Client: One arginine stands out on this target, a positive charge that the starting nanobody meets with a glutamate. The target is a CRM domain-containing protein from Deltaproteobacteria, and I want to know what else its surface asks of a binder.
Target: MSIERAHVGLVQRLSPNLTGRQRRQLRGLAHELHAVVTIGHSGVTTGVIGSLHDALAAHELVKVKFLDTCEEDLSEAAALITQRTSSSLVQKIGHVLVIYRPDPDEPKLQLVSPK
Starting nanobody: QVQLQESGGGLVQAGGSLRLSCAASGTDFSINEVGWYRQAPGKERELVAGIAGAIYRIYADSVKGRFTISRDNAKNTVYLQMNSLKPEDTAVYYCAVLQDDPDTPGSPYDYWGQGTQVTVSS

Backbone model:
């Protein structure tokens, strides 16, 4: 018997808590990134979420581009993506999101210490 | 209609191993989120291990290093290899898949199997 529920993924962890200093560091690192996941007409599907999980596992810091054909509200999409991927929003500019999720055991990026 | 069939549970002594299987029809494990959950008597159901995307795997802290989730796309089957079993691993283990509504992308539903009992004796 299926259980109906709002957009909660099966594969969930707590999203990272980032300080303002850490978020600034990550925005700086993101400047040189190219989008590795592109979201089009169909929006934030389960397939897109799977691609984001893979990108986050590979890179930890991921730039996502929404094509002009995607009509989703970017703020709503950002909330859905970060919830479903257990990631944190680093930046939202134009049609681009930057999200971050460290490897829980062996983080690749060395974040500045909290103050 | 999504159907999930778990198998491989049973009684095992502490330190032993079991391999759970979940065979599916009406869904495609290669493109959907798939997970193993467990529920012990009097406790809430908890995530044990999950697969999302092609490479991402997640494990509960209590099973890291002992349990391994894997997927055989050709058989549309997901496995949970459980090694170094402990009495606290005793629970009913459920397979689950999260799949988009075919008419409304981005509106996923979760589907669950009937569960398979794992009992670890000391």
């Amino acid at each position: 018997m299926s259980i109906e529920r709002a957009h909660v993924g099966l594969v969930q962890r707590l999203s990272p808590n980032l300080t303002g200093r850490q978020r600034r560091q990550l925005r700086g690192l993101a400047h040189e990134l190219h989008a590795v996941v592109t979201i089009g007409h169909s929006g934030v599907t389960t397939g897109v979420i799977g691609s984001l999980h893979d990108a986050l596992a590979a890179h930890e810091l991921v730039k996502v581009k929404f094509l002009d054909t995607c009509e989703e509200d970017l703020s709503e999409a950002a909330a859905l993506i970060t919830q479903r991927t257990s990631s944190s929003l680093v930046q939202k500019i134009g049609h681009v999101l930057v999200i971050y999720r460290p490897d829980p055991d062996e983080p690749k990026l060395q974040l500045v210490s909290p103050k | 209609q999504v159907q999930l069939q778990e198998s491989g549970g049973g009684l095992v002594q502490a330190g032993g191993s079991l391999r759970l299987s979940c065979a599916a029809s009406g869904t495609d494990f290669s493109i959907n989120e798939v997970g193993w959950y467990r529920q012990a008597p009097g406790k809430e159901r908890e995530l044990v291990a999950g697969i999302a995307g092609a490479i991402y795997r997640i494990y509960a802290d209590s099973v890291k290093g002992r349990f391994t989730i894997s997927r055989d796309n050709a058989k549309n089957t997901v496995y949970l290899q459980m090694n170094s079993l402990k009495p606290e691993d005793t629970a009913v283990y459920y397979c689950a898949v999260l799949q988009d509504d075919p008419d409304t992308p981005g509106s996923p539903y979760d589907y669950w199997g009937q569960g398979t009992q794992v009992t670890v004796s000391s």

Consultant: Both chains are numbered sequentially as shown. Every structure and every verdict on binding here is computed; nothing has been measured. In the starting model, the binder's Glu33 (CDR1) forms a salt bridge with target Arg84 and hydrogen-bonds to the backbone of target Leu10. Tyr56 (CDR2) lies against target His53, Ala57 and Arg101, and its backbone bonds to target Asp54. Asp100 (CDR3) hydrogen-bonds to target Thr46. That is the first baseline.

Client: Quick sanity check on P105V+S107G in CDR3: gain, loss, or wash?

Consultant: A wash, by prediction, so the baseline stays. Pro105 only grazes target Ser42, and Val105 loses even that. Residue 107 has no lasting contact either way. Tyr111 also lets go of target Ser2, apparently at little cost.

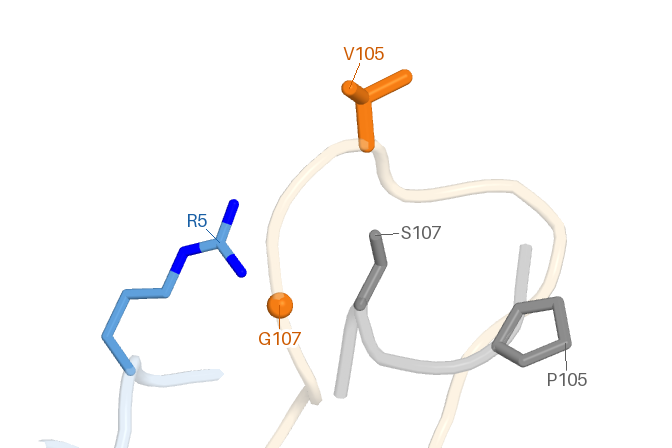
P105V+S107G near target Arg5, with the old side chains gray, the new ones orange and the target blue. The close-ups each come from a single predicted structure, whose polar contacts are dashed; the description keeps to bonds found in a majority of the models.

Client: What happens to binding if we go with I31L+D100S+Y109F?

Consultant: It gets much weaker in the prediction, and the baseline stands. Ile31 (CDR1) lightly touches target Thr46, Asp100 bonds to that threonine's side chain and backbone, and Tyr109 (CDR3) rests on target Glu4. The variant's pose is too uncertain to read new contacts. Serine lacks aspartate's negative charge, which may matter, but three mutations share the blame.

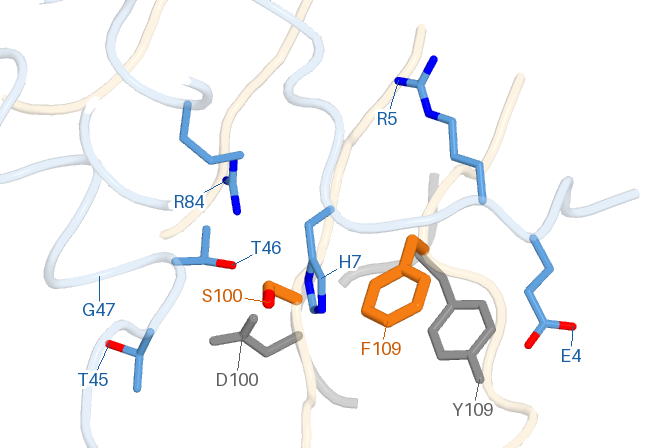
D100S and Y109F, with target residues including Glu4, Thr45 and Thr46.

Client: True or false: I31K+G53P would cost the binder some of its binding to the target.

Consultant: True; a large loss is predicted, and neither mutation is kept. Ile31 is the light neighbor of target Thr46, and the binder's Gly53 (CDR2) brushes target Gly50 and Asp54. The new contacts can't be trusted. Proline adds bulk where glycine has no side chain, a possible reason, though lysine's charge arrives alongside it.

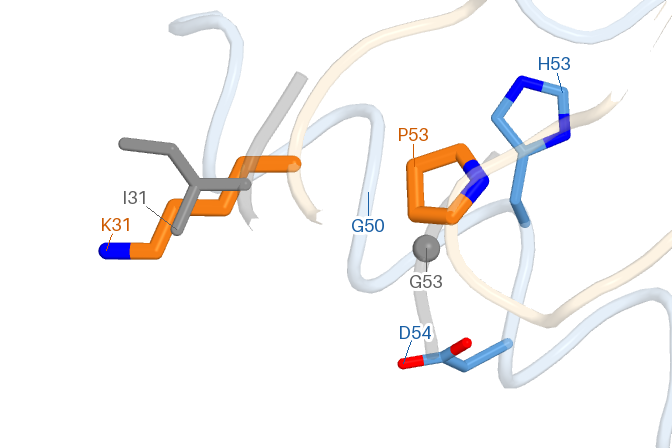
G53P and I31K beside target Gly50, His53 and Asp54.

Client: Predict the direction in which I51P+Y56M, both in CDR2, shifts affinity for the target.

Consultant: Sharply downward, according to the model; the baseline is unchanged. Ile51 has no lasting target contact. Tyr56 is the one lying on target His53, Ala57 and Arg101. The variant gives no dependable view of what replaces this. Methionine is nonpolar but has no aromatic ring, and that may be what is missed, unless the proline is to blame.

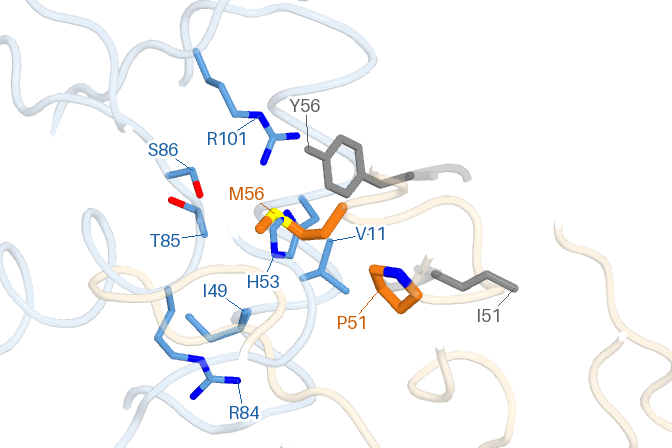
Y56M and I51P, with target residues including Val11, His53 and Arg101.

Client: Relative to the baseline, is the A54I+I55V+P108V variant a tighter or a looser binder of the target?

Consultant: Neither; predicted affinity is about level, so nothing is adopted. At CDR2 positions 54 and 55, the backbone bonds to target Asp54 survive, which probably explains why these side chains can change. In CDR3, Pro108 sits on target His7, while Val108 makes only glancing contacts with Ala6, His7, Thr46 and Arg84. Asp110 also loses target Arg5, and Tyr111 loses Ser2.

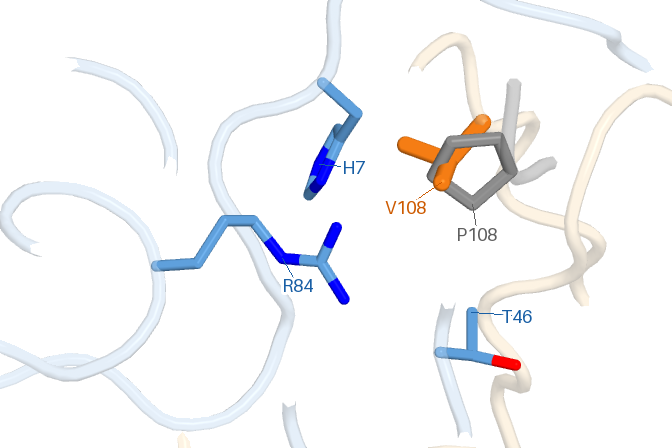
P108V near target His7, Thr46 and Arg84.

Client: Quick sanity check on G50L+Y56Q+D100H: gain, loss, or wash?

Consultant: A loss, and a large one by prediction; the baseline holds. The binder's own Gly50 (CDR2) has no steady target contact, but Tyr56 and Asp100 both do, at target His53 and Thr46 among others. No trustworthy pose shows what follows. Glutamine cannot replace tyrosine's ring, a likely problem, but the three changes can't be separated.

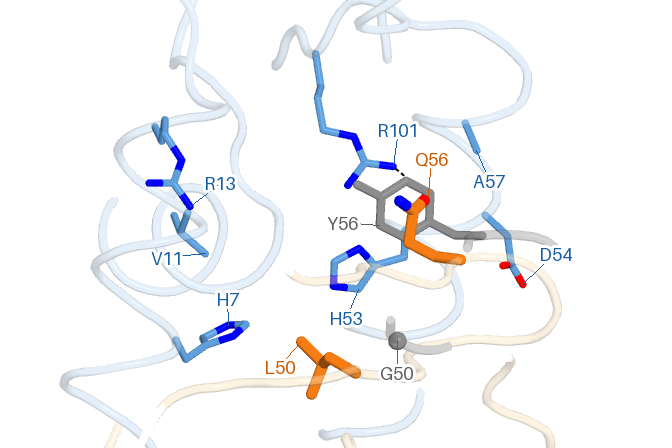
Y56Q and G50L, with target residues including His53, Asp54 and Arg101.

Client: What happens to binding if we go with E33I+A52H?

Consultant: It is predicted to become far weaker, so both are dropped. Glu33 holds target Arg84 by charge and the backbone of Leu10 by a hydrogen bond. Ala52 (CDR2) rests against target His53. The replacement contacts are unclear, but isoleucine's side chain can make neither of glutamate's bonds, a plausible reason for the drop. Histidine's share is unknown.

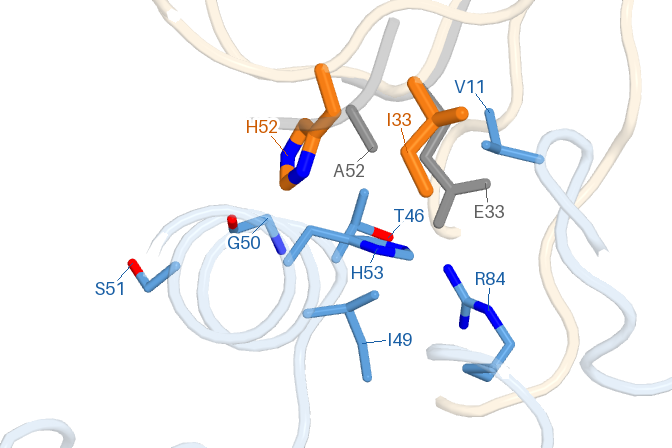
E33I and A52H, with target residues including His53 and Arg84.

Client: True or false: A54E+D110E would cost the binder some of its binding to the target.

Consultant: False; it is predicted to gain binding, and both mutations join the baseline. Glu54 keeps the backbone bond to target Asp54. Asp110 touches target Arg5, whereas Glu110 pairs backbone to backbone with target Glu4 and reaches Ala6 and Leu10, despite sitting near Glu4's like charge. Nearby, Pro108 pairs with the backbone of target Ala6, and Tyr109 and Tyr111 reach Ile3, the latter giving up Ser2. This wider contact may explain the gain, but credit can't be split between the two.

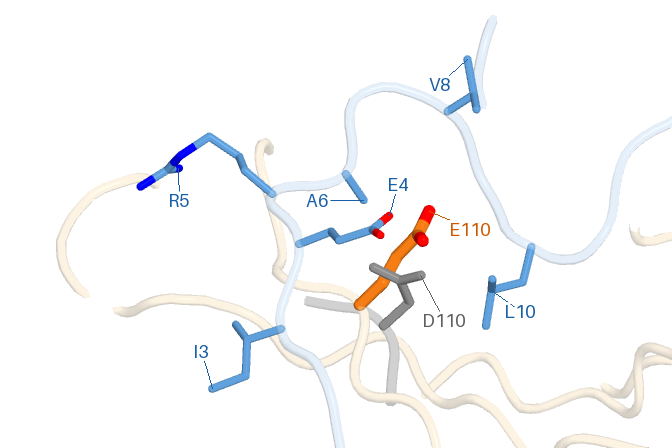
D110E beside target Glu4, Ala6 and Leu10.

Client: Predict the direction in which I31L+L98V shifts affinity for the target.

Consultant: Neither direction; it is expected to stay about the same, and the baseline remains. Ile31 now bonds through its backbone to target Thr46 and Gly47; Leu31 only skims that area. In CDR3, Leu98 lies on target Ala6 and Leu10, while Val98 moves to Thr46. Glu33 gains contacts with Leu10, Ile49 and His53, but Asn32 loses its bond to Thr46 and Tyr37 loses Leu10. Gains and losses may simply offset.

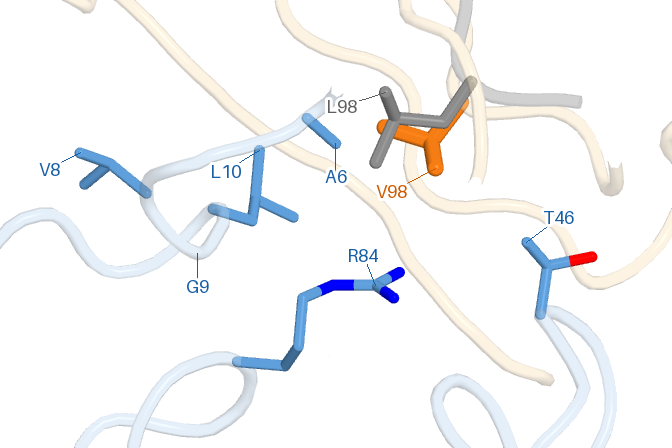
L98V, with target residues including Ala6, Leu10 and Thr46.

Client: Relative to the baseline, is the A52Y+G106D variant a tighter or a looser binder of the target?

Consultant: Much looser, in the prediction, and it isn't carried forward. Ala52 touches target Val11 and His53; Gly106 (CDR3) passes close to target Val44 and Leu80. The variant can't be placed reliably. Aspartate would bring a charge toward those two nonpolar residues, one possible cause, with tyrosine at 52 equally under suspicion.

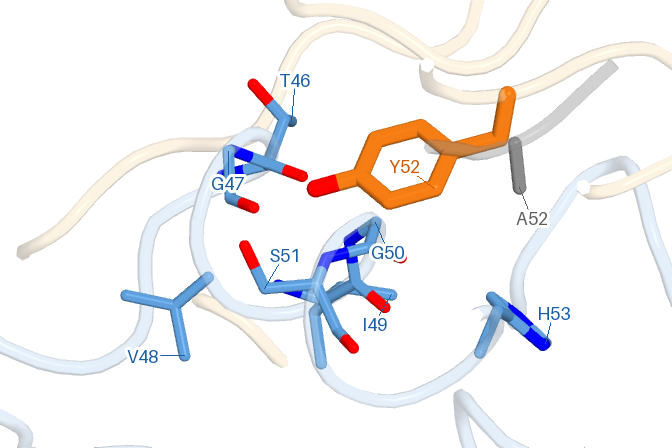
A52Y, with target residues including Ile49, Gly50 and His53.

Client: Quick sanity check on A52M+E110L: gain, loss, or wash?

Consultant: A wash in the model, so Ala52 and Glu110 stay. Met52 keeps target His53 and trades Val11 for Leu10. Leu110 retains the backbone pairing with target Glu4 but loses the side-chain contacts there and at Ala6 and Leu10. Glu33 gains Leu10, while Ala96 and Leu98 lose it and Tyr56 loses Val11. The surviving backbone pairing may help keep the result level.

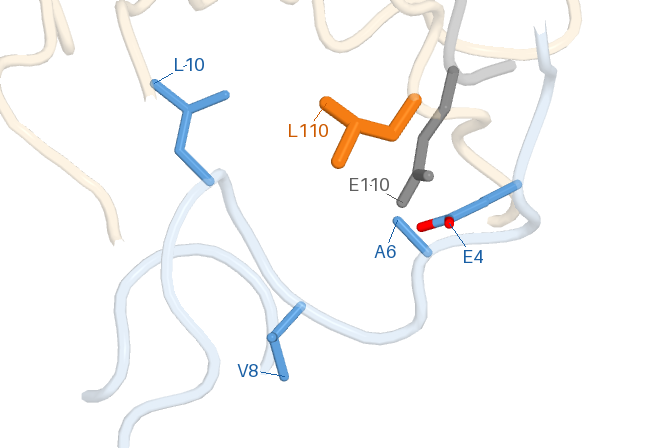
E110L beside target Glu4, Ala6 and Leu10.

Client: What happens to binding if we go with A52N+Y56Q?

Consultant: Predicted binding falls steeply, and the baseline is kept. Ala52 and Tyr56 both touch target Val11 and His53, with Tyr56 also reaching Ala57 and Arg101. Where the new side chains settle is uncertain. Glutamine again removes the aromatic ring, a likely contributor, though asparagine also puts a polar group near Val11.

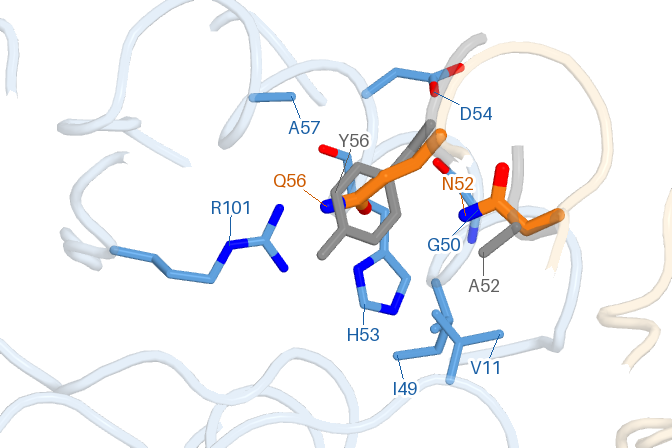
Y56Q and A52N, with target residues including Val11, His53 and Arg101.

Client: True or false: Y56F+Q99T+P108V would cost the binder some of its binding to the target.

Consultant: False; binding is predicted to improve, and all three enter the baseline. Phe56 keeps target Val11, His53 and Arg101, plus the backbone bond to Asp54, losing only Ala57. Residue 99 (CDR3) grazes Thr46 before and after. Val108 gives up the backbone pairing with Ala6 for faint touches on Glu4, Arg5, Thr46 and Arg84. Phenylalanine preserves the ring, which fits position 56 tolerating the change, but the source of the gain is not isolated.

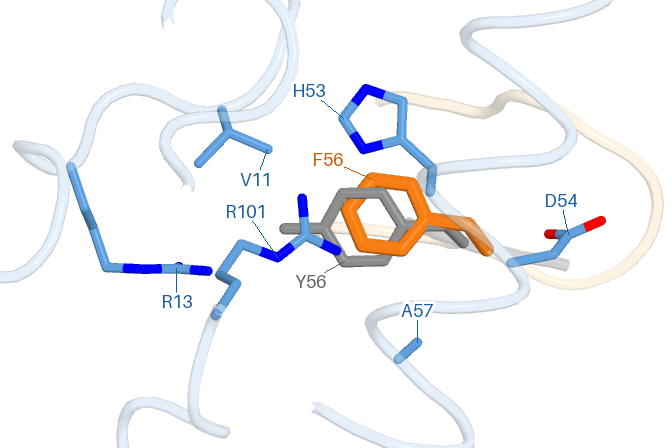
Y56F beside target Val11, His53 and Arg101.

Client: Predict the direction in which N32E+D100N shifts affinity for the target.

Consultant: Steeply downward, by prediction; neither is adopted. Glu32 (CDR1) keeps Asn32's hydrogen bond to target Thr46 and adds contact. Asn100 also still bonds to Thr46's side chain, but loses the bond to its backbone and the contact with Thr45. Ile31 loses its backbone bond to Thr46 as well. Asparagine lacks aspartate's charge, perhaps part of the reason, though the two mutations are not tested apart.

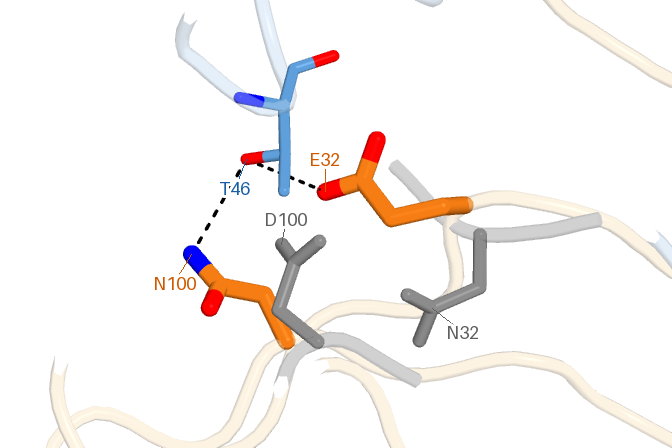
D100N and N32E around target Thr46.

Client: Relative to the baseline, is the F56V+L98M variant a tighter or a looser binder of the target?

Consultant: Far looser, the model predicts, so Phe56 and Leu98 remain. Val56 keeps only target His53, losing Val11, Arg101 and the backbone bond to Asp54. Met98 actually gains firmer contact with target Gly9 and Leu10. The missing ring at 56 is the likelier explanation, though not a proven one.

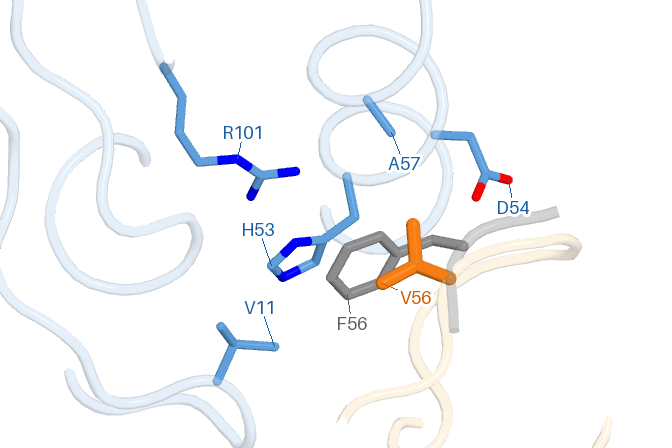
F56V, with target residues including Val11, His53 and Arg101.

Client: Quick sanity check on I31Y+G53Q+F56D: gain, loss, or wash?

Consultant: A loss, again predicted to be large, and the baseline is untouched. Ile31 has its backbone bonds to target Thr46 and Gly47, Gly53 skirts Gly50 and Asp54, and Phe56 covers Val11, His53 and Arg101. The new arrangement is unreadable. Aspartate offers no ring at 56, a probable handicap, but any of the three could contribute.

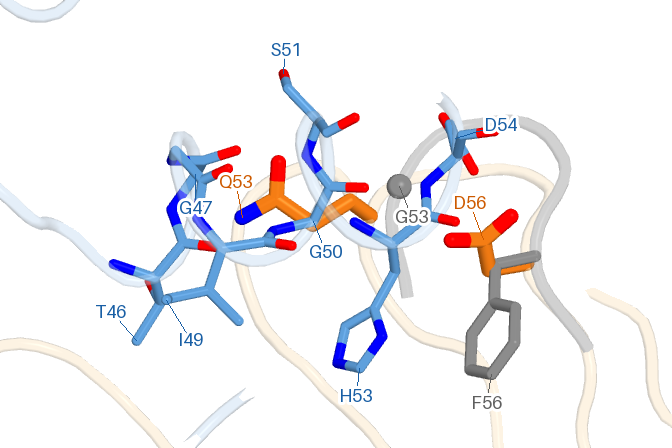
F56D and G53Q, with target residues including Gly50, His53 and Asp54.

Client: What happens to binding if we go with G53L+T99Y?

Consultant: It weakens greatly in the prediction, and both are left out. Gly53 passes close to target Gly50 and Asp54, and Thr99 grazes Thr46. The model doesn't settle on a credible new pose. Both replacements are much larger, so crowding is a reasonable guess, at either position or both.

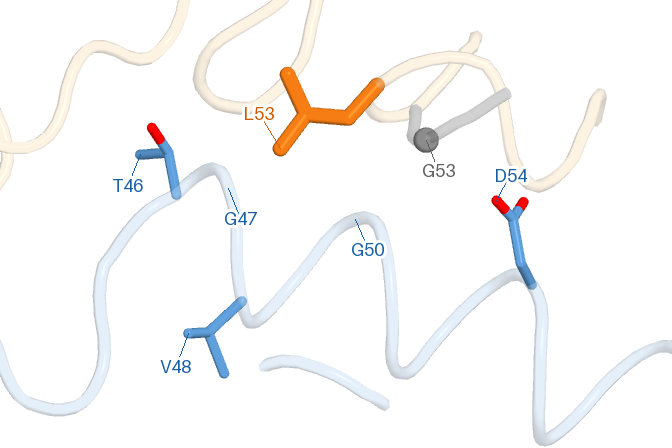
G53L, with target residues including Gly50 and Asp54.

Client: True or false: I31V+Y111W would cost the binder some of its binding to the target.

Consultant: False; a gain is predicted, and both are carried forward. Val31 keeps the backbone bonds to target Thr46 and Gly47. Residue 111 has no lasting target contact before or after. Glu33 picks up target Ile49, but these small changes don't fully explain the improvement.

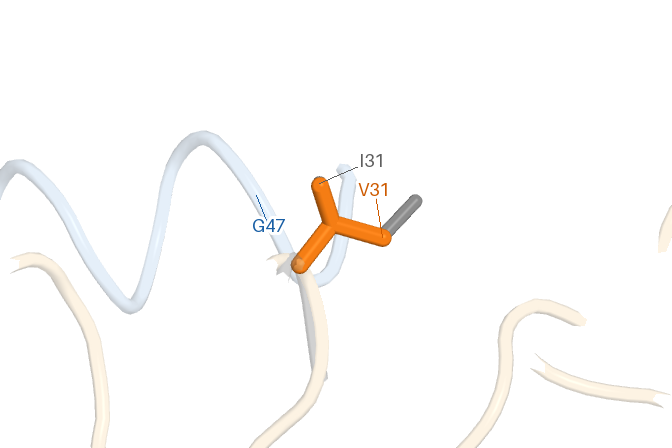
I31V beside target Gly47.

Client: So where does the baseline end up?

Consultant: This is the overall best, predicted to bind far better than the start. It carries I31V+A54E+Y56F+Q99T+P108V+D110E+Y111W.
Final design: QVQLQESGGGLVQAGGSLRLSCAASGTDFSVNEVGWYRQAPGKERELVAGIAGEIFRIYADSVKGRFTISRDNAKNTVYLQMNSLKPEDTAVYYCAVLTDDPDTPGSVYEWWGQGTQVTVSS

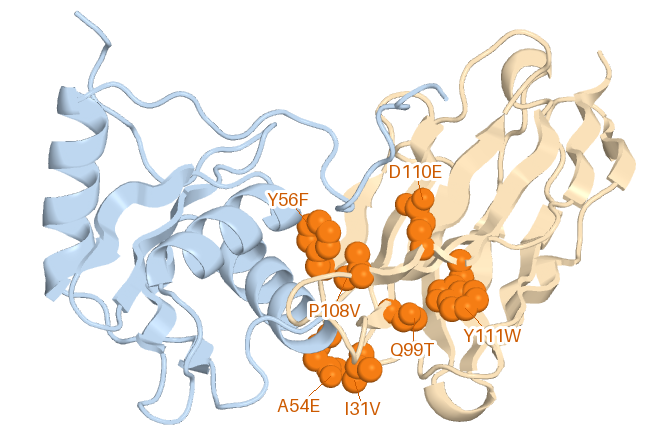
The whole final complex, target pale blue and binder pale orange, with side chains that differ from the start as orange spheres.

Client: What does this target want from a binder?

Consultant: The predictions favor a negative charge at binder position 33, facing target Arg84, and aspartate at 100, beside Thr46. Every replacement at those two positions coincides with a large predicted loss, though always in company. Position 56 wants an aromatic ring over target His53 and Arg101: phenylalanine serves, while methionine, glutamine, valine and aspartate all appear in failing designs.

Keep glycine at 53, where proline, glutamine and leucine each accompany a collapse. At 31, valine sits in an improved design and leucine in a level one; avoid lysine and tyrosine, with less certainty. At 52, alanine is the safe choice and methionine is tolerated, while histidine, tyrosine and asparagine appear only in losing combinations.

Positions 54 and 55 hold target Asp54 through their backbones, so their side chains have some freedom. Glutamate at 110 belongs to a winning pair, but leucine there holds level alongside A52M, so its charge may not be essential. Finally, Lys64 keeps a salt bridge to target Asp105 from start to finish; it is never varied, so leaving it alone is the cautious course.